# Side-chain choices in a minibinder for Thoeris ThsB

The target is a bacterial Thoeris ThsB TIR-like domain-containing protein: MEHPRAFISFRMEDRWARDFLREHARNAKDEVEFIDYSIQDPFDSSWKNKCKLRIAETKGTIVLIGATTYQSEPVEWEIKETLEQGHQIFGIQVNDGETHPLPKGIPSESVIRWDFTQISSRLSTWV

The starting binder has 65 residues: MSADEFDSPEQAIQAIRHAIRFIRSARRKLESGEMSLEEALADIRFGEKYYDIASEFLEEEARRQ

Here is the predicted structure of the unmutated complex.
């Protein structure tokens, strides 16, 4: 069976982790499609509407949790929007040896360490 | 994939740690029979690629200091 589409919510400083996740899925022949919205223009007031549509195309959101993710209002908004759409969510602590504060709205039991077996297992439940 | 993914040495070091752990996991799964040789080699090559990208960033940073 195919894995679902997943939205990735992250701070730009964690884009290395976003890219690693995408490249690993491609290498592992996972059928999961990852969708994100990188804010290119901080003055674009329509980003929430565009992001809503991208989240709506997915079965859930993966939140990449780095050192400053808990401070990100866009990440917090994306979490709230995911939950309002009735979608699933989990987070990944991307920095090995560190445990960073969680952004608002994500349950602590929904946060895992960076482990591709666990990531794949969670995504397989979204179908 | 390029060194553009990193803003700082700390990020690149984290990527290296993940790449090494990923490679070690693939080798362990091959030894236990959880992975075929073909699957394990693909994972090892992927980890090496990401390790090289992060290392290139660190090498450039070292030249600036």
């Amino acid at each position: 069976m195919e894995h679902p589409r997943a939205f990735i919510s992250f701070r730009m400083e964690d884009r290395w982790a976003r890219d690693f996740l995408r490249e690993h899925a491609r290498n592992a022949k996972d059928e999961v499609e990852f969708i994100d919205y990188s804010i290119q223009d901080p003055f674009d007031s329509s980003w929430k509407n565009k992001c809503k549509l991208r989240i709506a195309e997915t079965k859930g959101t993966i939140v990449l949790i780095g050192a400053t993710t808990y401070q990100s209002e866009p990440v917090e908004w994306e979490i709230k929007e995911t939950l309002e759409q009735g979608h699933q969510i989990f987070g990944i602590q991307v920095n090995d040896g560190e445990t960073h504060p969680l952004p608002k709205g994500i349950p602590s039991e929904s946060v895992i360490r960076w482990d591709f077996t666990q990531i794949s297992s969670r995504l397989s439940t979204w179908v | 994939m390029s060194a553009d993914e990193f803003d700082s040495p700390e990020q690149a070091i984290q990527a290296i740690r993940h790449a090494i752990r990923f490679i070690r996991s693939a080798r362990r799964k091959l030894e236990s029979g959880e992975m075929s040789l073909e699957e394990a080699l693909a994972d090892i090559r992927f980890g090496e690629k990401y390790y090289d990208i992060a290392s290139e960033f660190l090498e450039e940073e070292a030249r600036r200091q």

The site centers on a target helix bearing the aromatic rings of W16 and F20, alongside R15, D19, E23 and H24. Target D96, W114 and F116 lie nearby. The binder meets this surface with its N-terminal loop and two helices.

None of these binders has been made or tested, so all structures and binding effects are predictions. Each trial changes a binder residue in the current lead, the best design so far, and is compared with it.

## 1. What does F6->Y do?

Binder F6, in the loop, rests against target W16. Predicted binding is weaker with tyrosine, so F6 stays. The variant cannot be placed reliably on the target, which leaves the cost of the added hydroxyl unexplained.

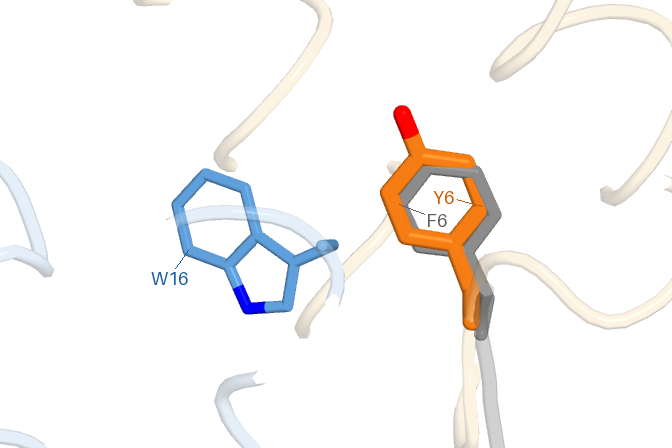
F6->Y laid onto the earlier pose beside target W16, with the old side chain gray, the new one orange and the target blue. Throughout, dashed lines are the polar contacts of just the one model drawn; the text goes by what most predictions agree on, which may be fewer bonds.

## 2. How does Y50->F fare?

On helix 2, binder Y50 touches target F20 and hydrogen-bonds to the backbone of W16 and F20. The change strengthens predicted binding and enters the current lead. F50 lies against target D19, F20 and E23, and binder M1 now reaches D19. A plain ring may settle better here without a hydroxyl to accommodate.

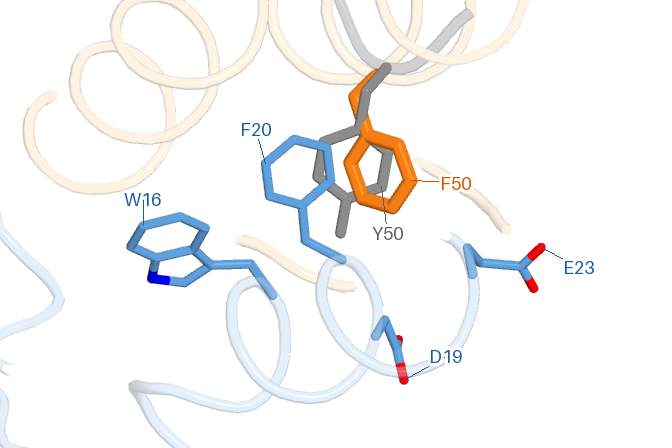
Y50->F with target W16, D19, F20 and E23.

## 3. What happens with K29->Q?

Binder K29, on helix 1, only grazes target T117. Predicted binding is about the same, and lysine is kept. Glutamine finds no lasting partner, suggesting that this contact contributes little.

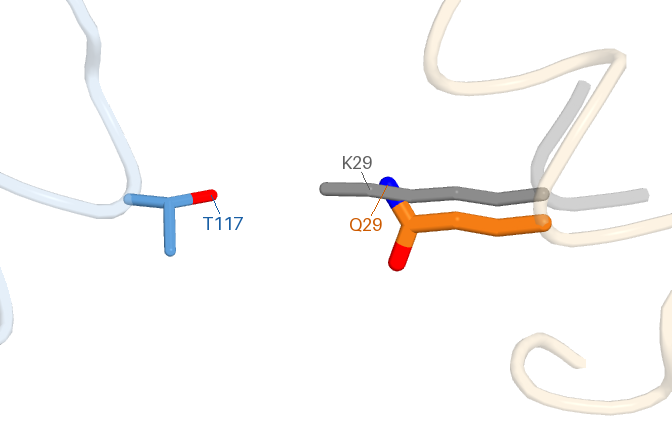
K29->Q near target T117.

## 4. What follows from F46->N?

From helix 2, binder F46 presses against target F20, E23, H24 and N27. Asparagine gives weaker predicted binding and is dropped. It touches E23 and hydrogen-bonds to N27, while binder D43 loses its own bond to N27, among other shifts. The small polar group probably cannot replace the nonpolar cover over target F20 and H24.

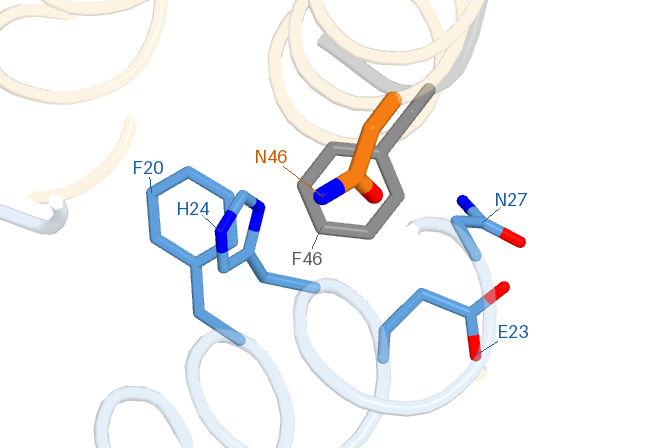
F46->N with target F20, E23, H24 and N27.

## 5. And what about F46->K?

The same binder ring, spanning target F20, E23, H24 and N27, becomes lysine. Predicted binding weakens, so F46 remains. Of those partners, lysine retains only H24. Its flexible, charged chain seems a poor match for the patch around F20.

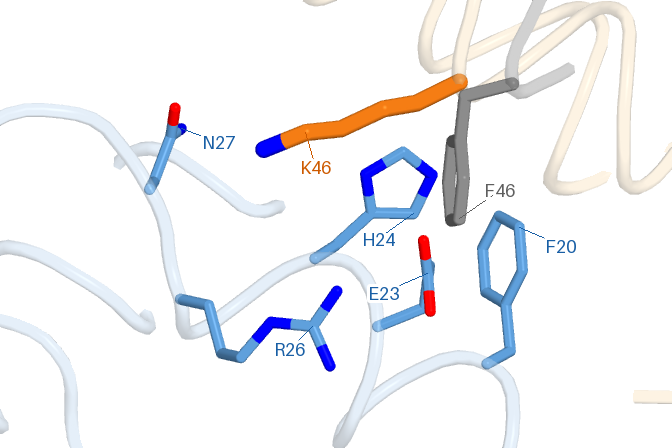
F46->K with target F20, E23, H24, R26 and N27.

## 6. What is the effect of M1->H?

Binder M1, at the tip of the loop, touches target D19. The change leaves predicted binding essentially level and is not kept. Histidine makes no stable contact, and binder E5 slips off target W16. The chain's first residue appears to carry little of the interface.

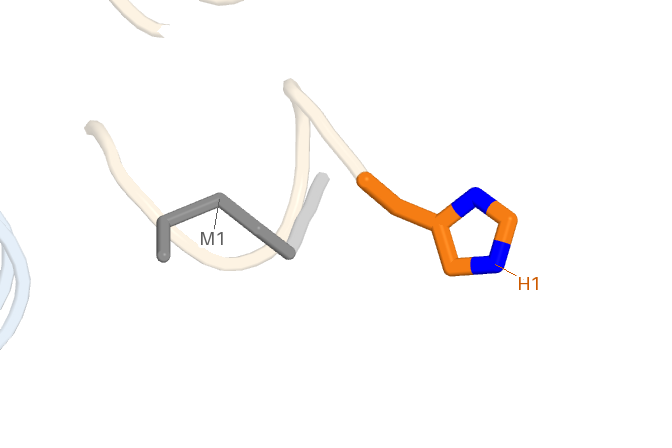
M1->H, with the old binder laid onto the new pose and no target residue close enough to draw.

## 7. How does R21->Q compare?

Binder R21, on helix 1, lies against target D96 and forms a salt bridge with it. Predicted binding hardly moves, and arginine stays. Glutamine hydrogen-bonds to the same aspartate, so a neutral donor may serve as well as a positive charge.

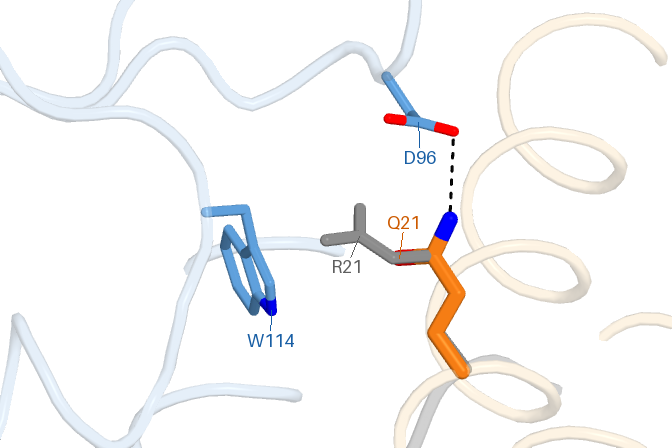
R21->Q with target D96 and W114.

## 8. What comes of D43->N?

On helix 2, binder D43 hydrogen-bonds to target N27. There is no clear difference in predicted binding, and the current lead stands. Asparagine preserves the bond, which apparently needs no negative charge.

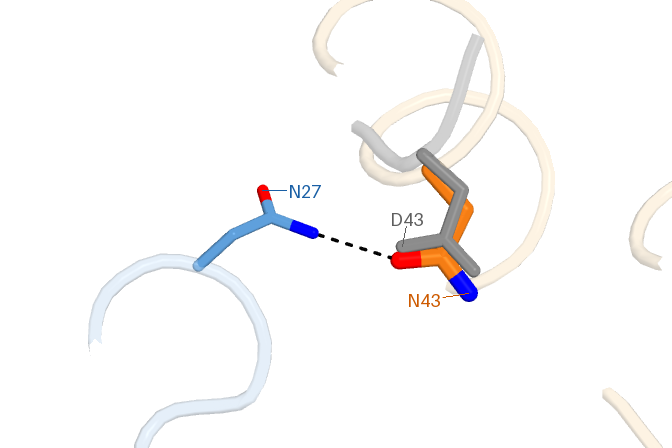
D43->N beside target N27.

## 9. What does E5->L do?

Binder E5, in the loop, touches target W16 and D19, bringing its negative charge close to that of D19. Predicted binding is stronger with leucine, which is carried forward. L5 keeps both partners, although binder M1 loses touch with D19. The likely gain is relief from charge repulsion, together with a nonpolar neighbor for the tryptophan.

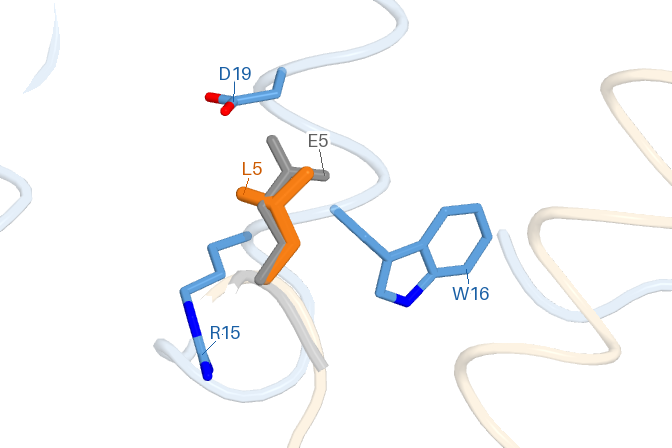
E5->L with target R15, W16 and D19.

## 10. How does F46->L turn out?

Binder F46 still covers target F20, E23, H24 and N27. Leucine yields stronger predicted binding and joins the current lead. It holds on to F20, E23 and H24, and binder K49 gains a salt bridge to E23. Unlike asparagine or lysine, leucine keeps the position nonpolar, and it may fit more easily than the ring.

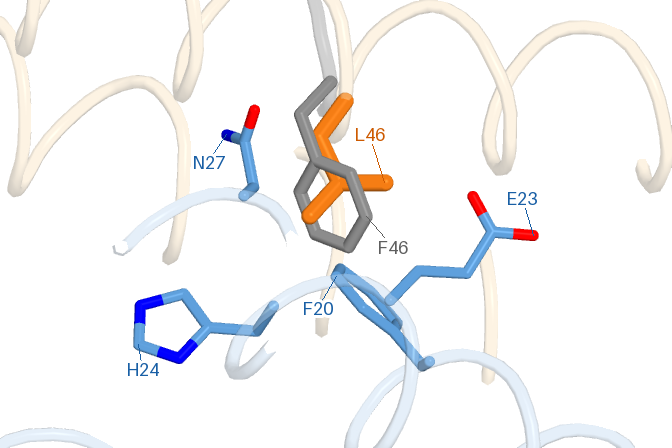
F46->L with target F20, E23, H24 and N27.

## 11. What happens with D7->F?

In the loop, binder D7 forms a salt bridge with target R15. Predicted binding comes out weaker, so aspartate is retained. Phenylalanine leans on target M12 and E13, and binder L5 gains contact with R15, but these additions apparently do not repay the lost charge pair.

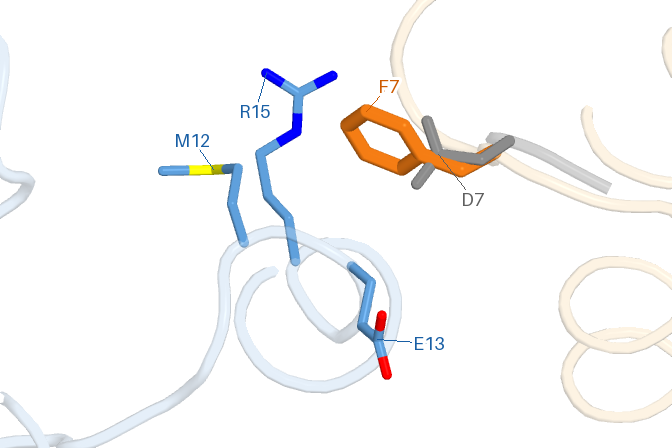
D7->F with target M12, E13 and R15.

## 12. How does F6->E fare?

The ring of binder F6 sits against target W16. With glutamate, predicted binding is far weaker, and the change is discarded. E6 has no settled contact, binder L5 leaves W16, and binder D4 loses its backbone hydrogen bond to target R15. This suggests that phenylalanine anchors the surrounding loop.

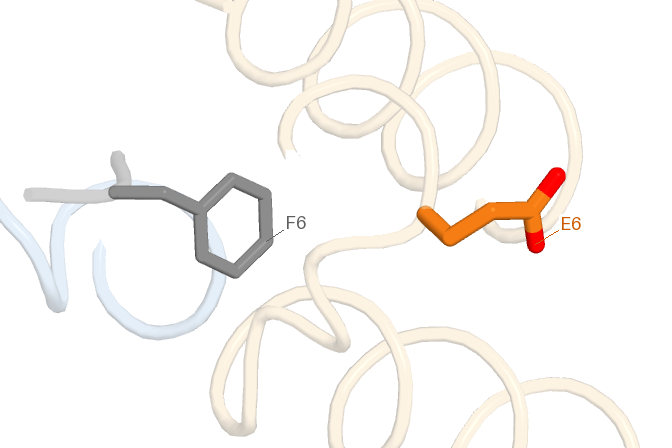
F6->E, with the old binder laid onto the new pose and no target residue within drawing range.

## 13. What is the effect of L46->K?

Binder L46 nestles against target F20, E23 and H24. Lysine makes predicted binding much weaker, so leucine stays. K46 hydrogen-bonds to the backbone of E23 and, through its own backbone, to H24, but it leaves F20 and nears positively charged target R26. Lost nonpolar contact and repulsion probably outweigh the new bonds.

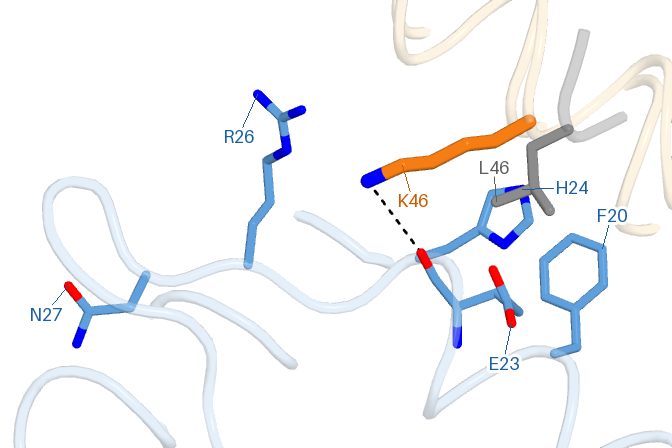
L46->K with target F20, E23, H24, R26 and N27.

## 14. What follows from A15->M?

Binder A15, on helix 1, touches target W16. Predicted binding is roughly unchanged, and alanine is kept. Methionine also meets W16, as binder Q11 now does, so there seems to be room for extra bulk but little reward.

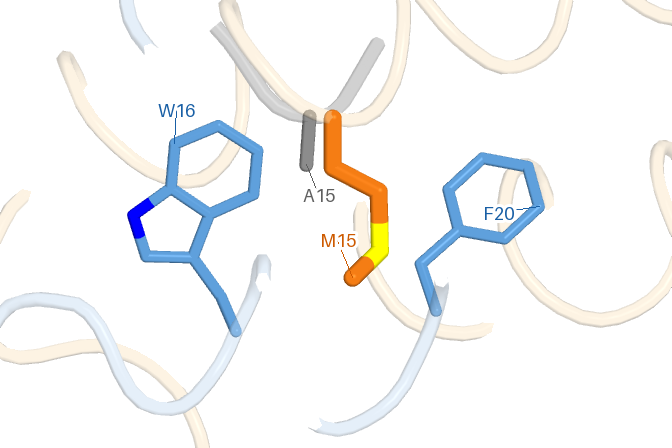
A15->M with target W16 and F20.

## 15. How does L46->N compare?

Binder L46, in contact with target F20, E23 and H24, gives way to a polar residue of similar size. The result is far weaker predicted binding, and the current lead stands. Asparagine merely brushes those residues and target N27, while binder A42 loses its backbone bond to N27. Nonpolar character, beyond size alone, appears to matter here.

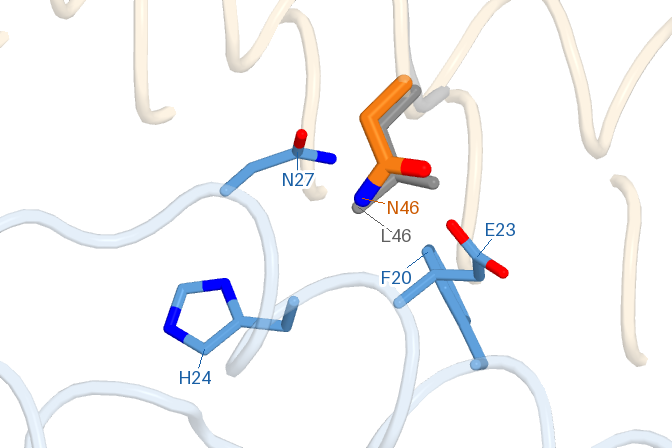
L46->N with target F20, E23, H24 and N27.

## 16. What comes of F22->L?

From helix 1, binder F22 contacts target F20, H24 and F116. Predicted binding becomes far stronger, and the change is kept. Leucine retains these partners. Binder Q11 now touches target W16, binder A19 reaches F20, and binder D43 hydrogen-bonds to H24, though binder A42 loses its bond to target N27. The smaller side chain may let the helices seat more closely.

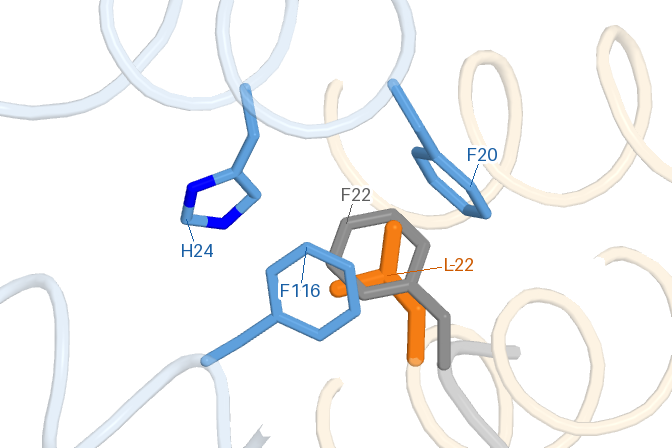
F22->L with target F20, H24 and F116.

## What does this target want from a binder?

The best design overall carries E5->L + F22->L + F46->L + Y50->F, and its predicted binding is far stronger than that of the start, with a confidently modelled interface.

Its sequence is: MSADLFDSPEQAIQAIRHAIRLIRSARRKLESGEMSLEEALADIRLGEKFYDIASEFLEEEARRQ

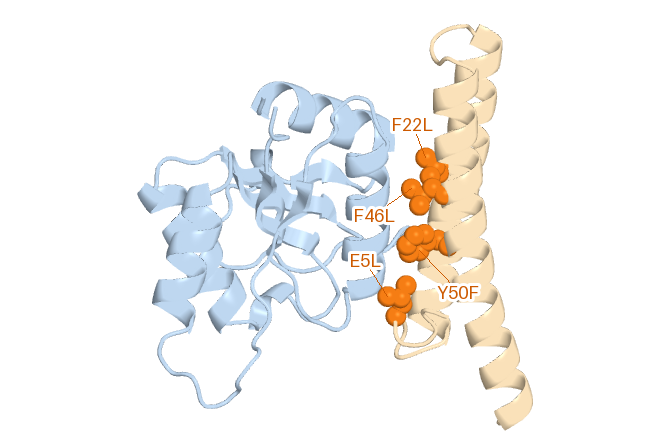
The final complex, with the target pale blue, the binder pale orange and the side chains that differ from the start as orange spheres.

The predictions favor nonpolar side chains over target W16 and F20. Around F20, leucine is preferred to phenylalanine at binder positions 22 and 46, and phenylalanine to tyrosine at 50. Beside W16, they favor phenylalanine at binder position 6 and leucine at 5. They also favor keeping binder D7 paired with target R15, while binder positions 1, 15, 21, 29 and 43 tolerate the substitutions tried without clear gain.

The predictions argue against asparagine or lysine at binder position 46, tyrosine or glutamate at 6, trading the salt bridge at 7 for an aromatic ring, and a negative charge at 5 next to target D19.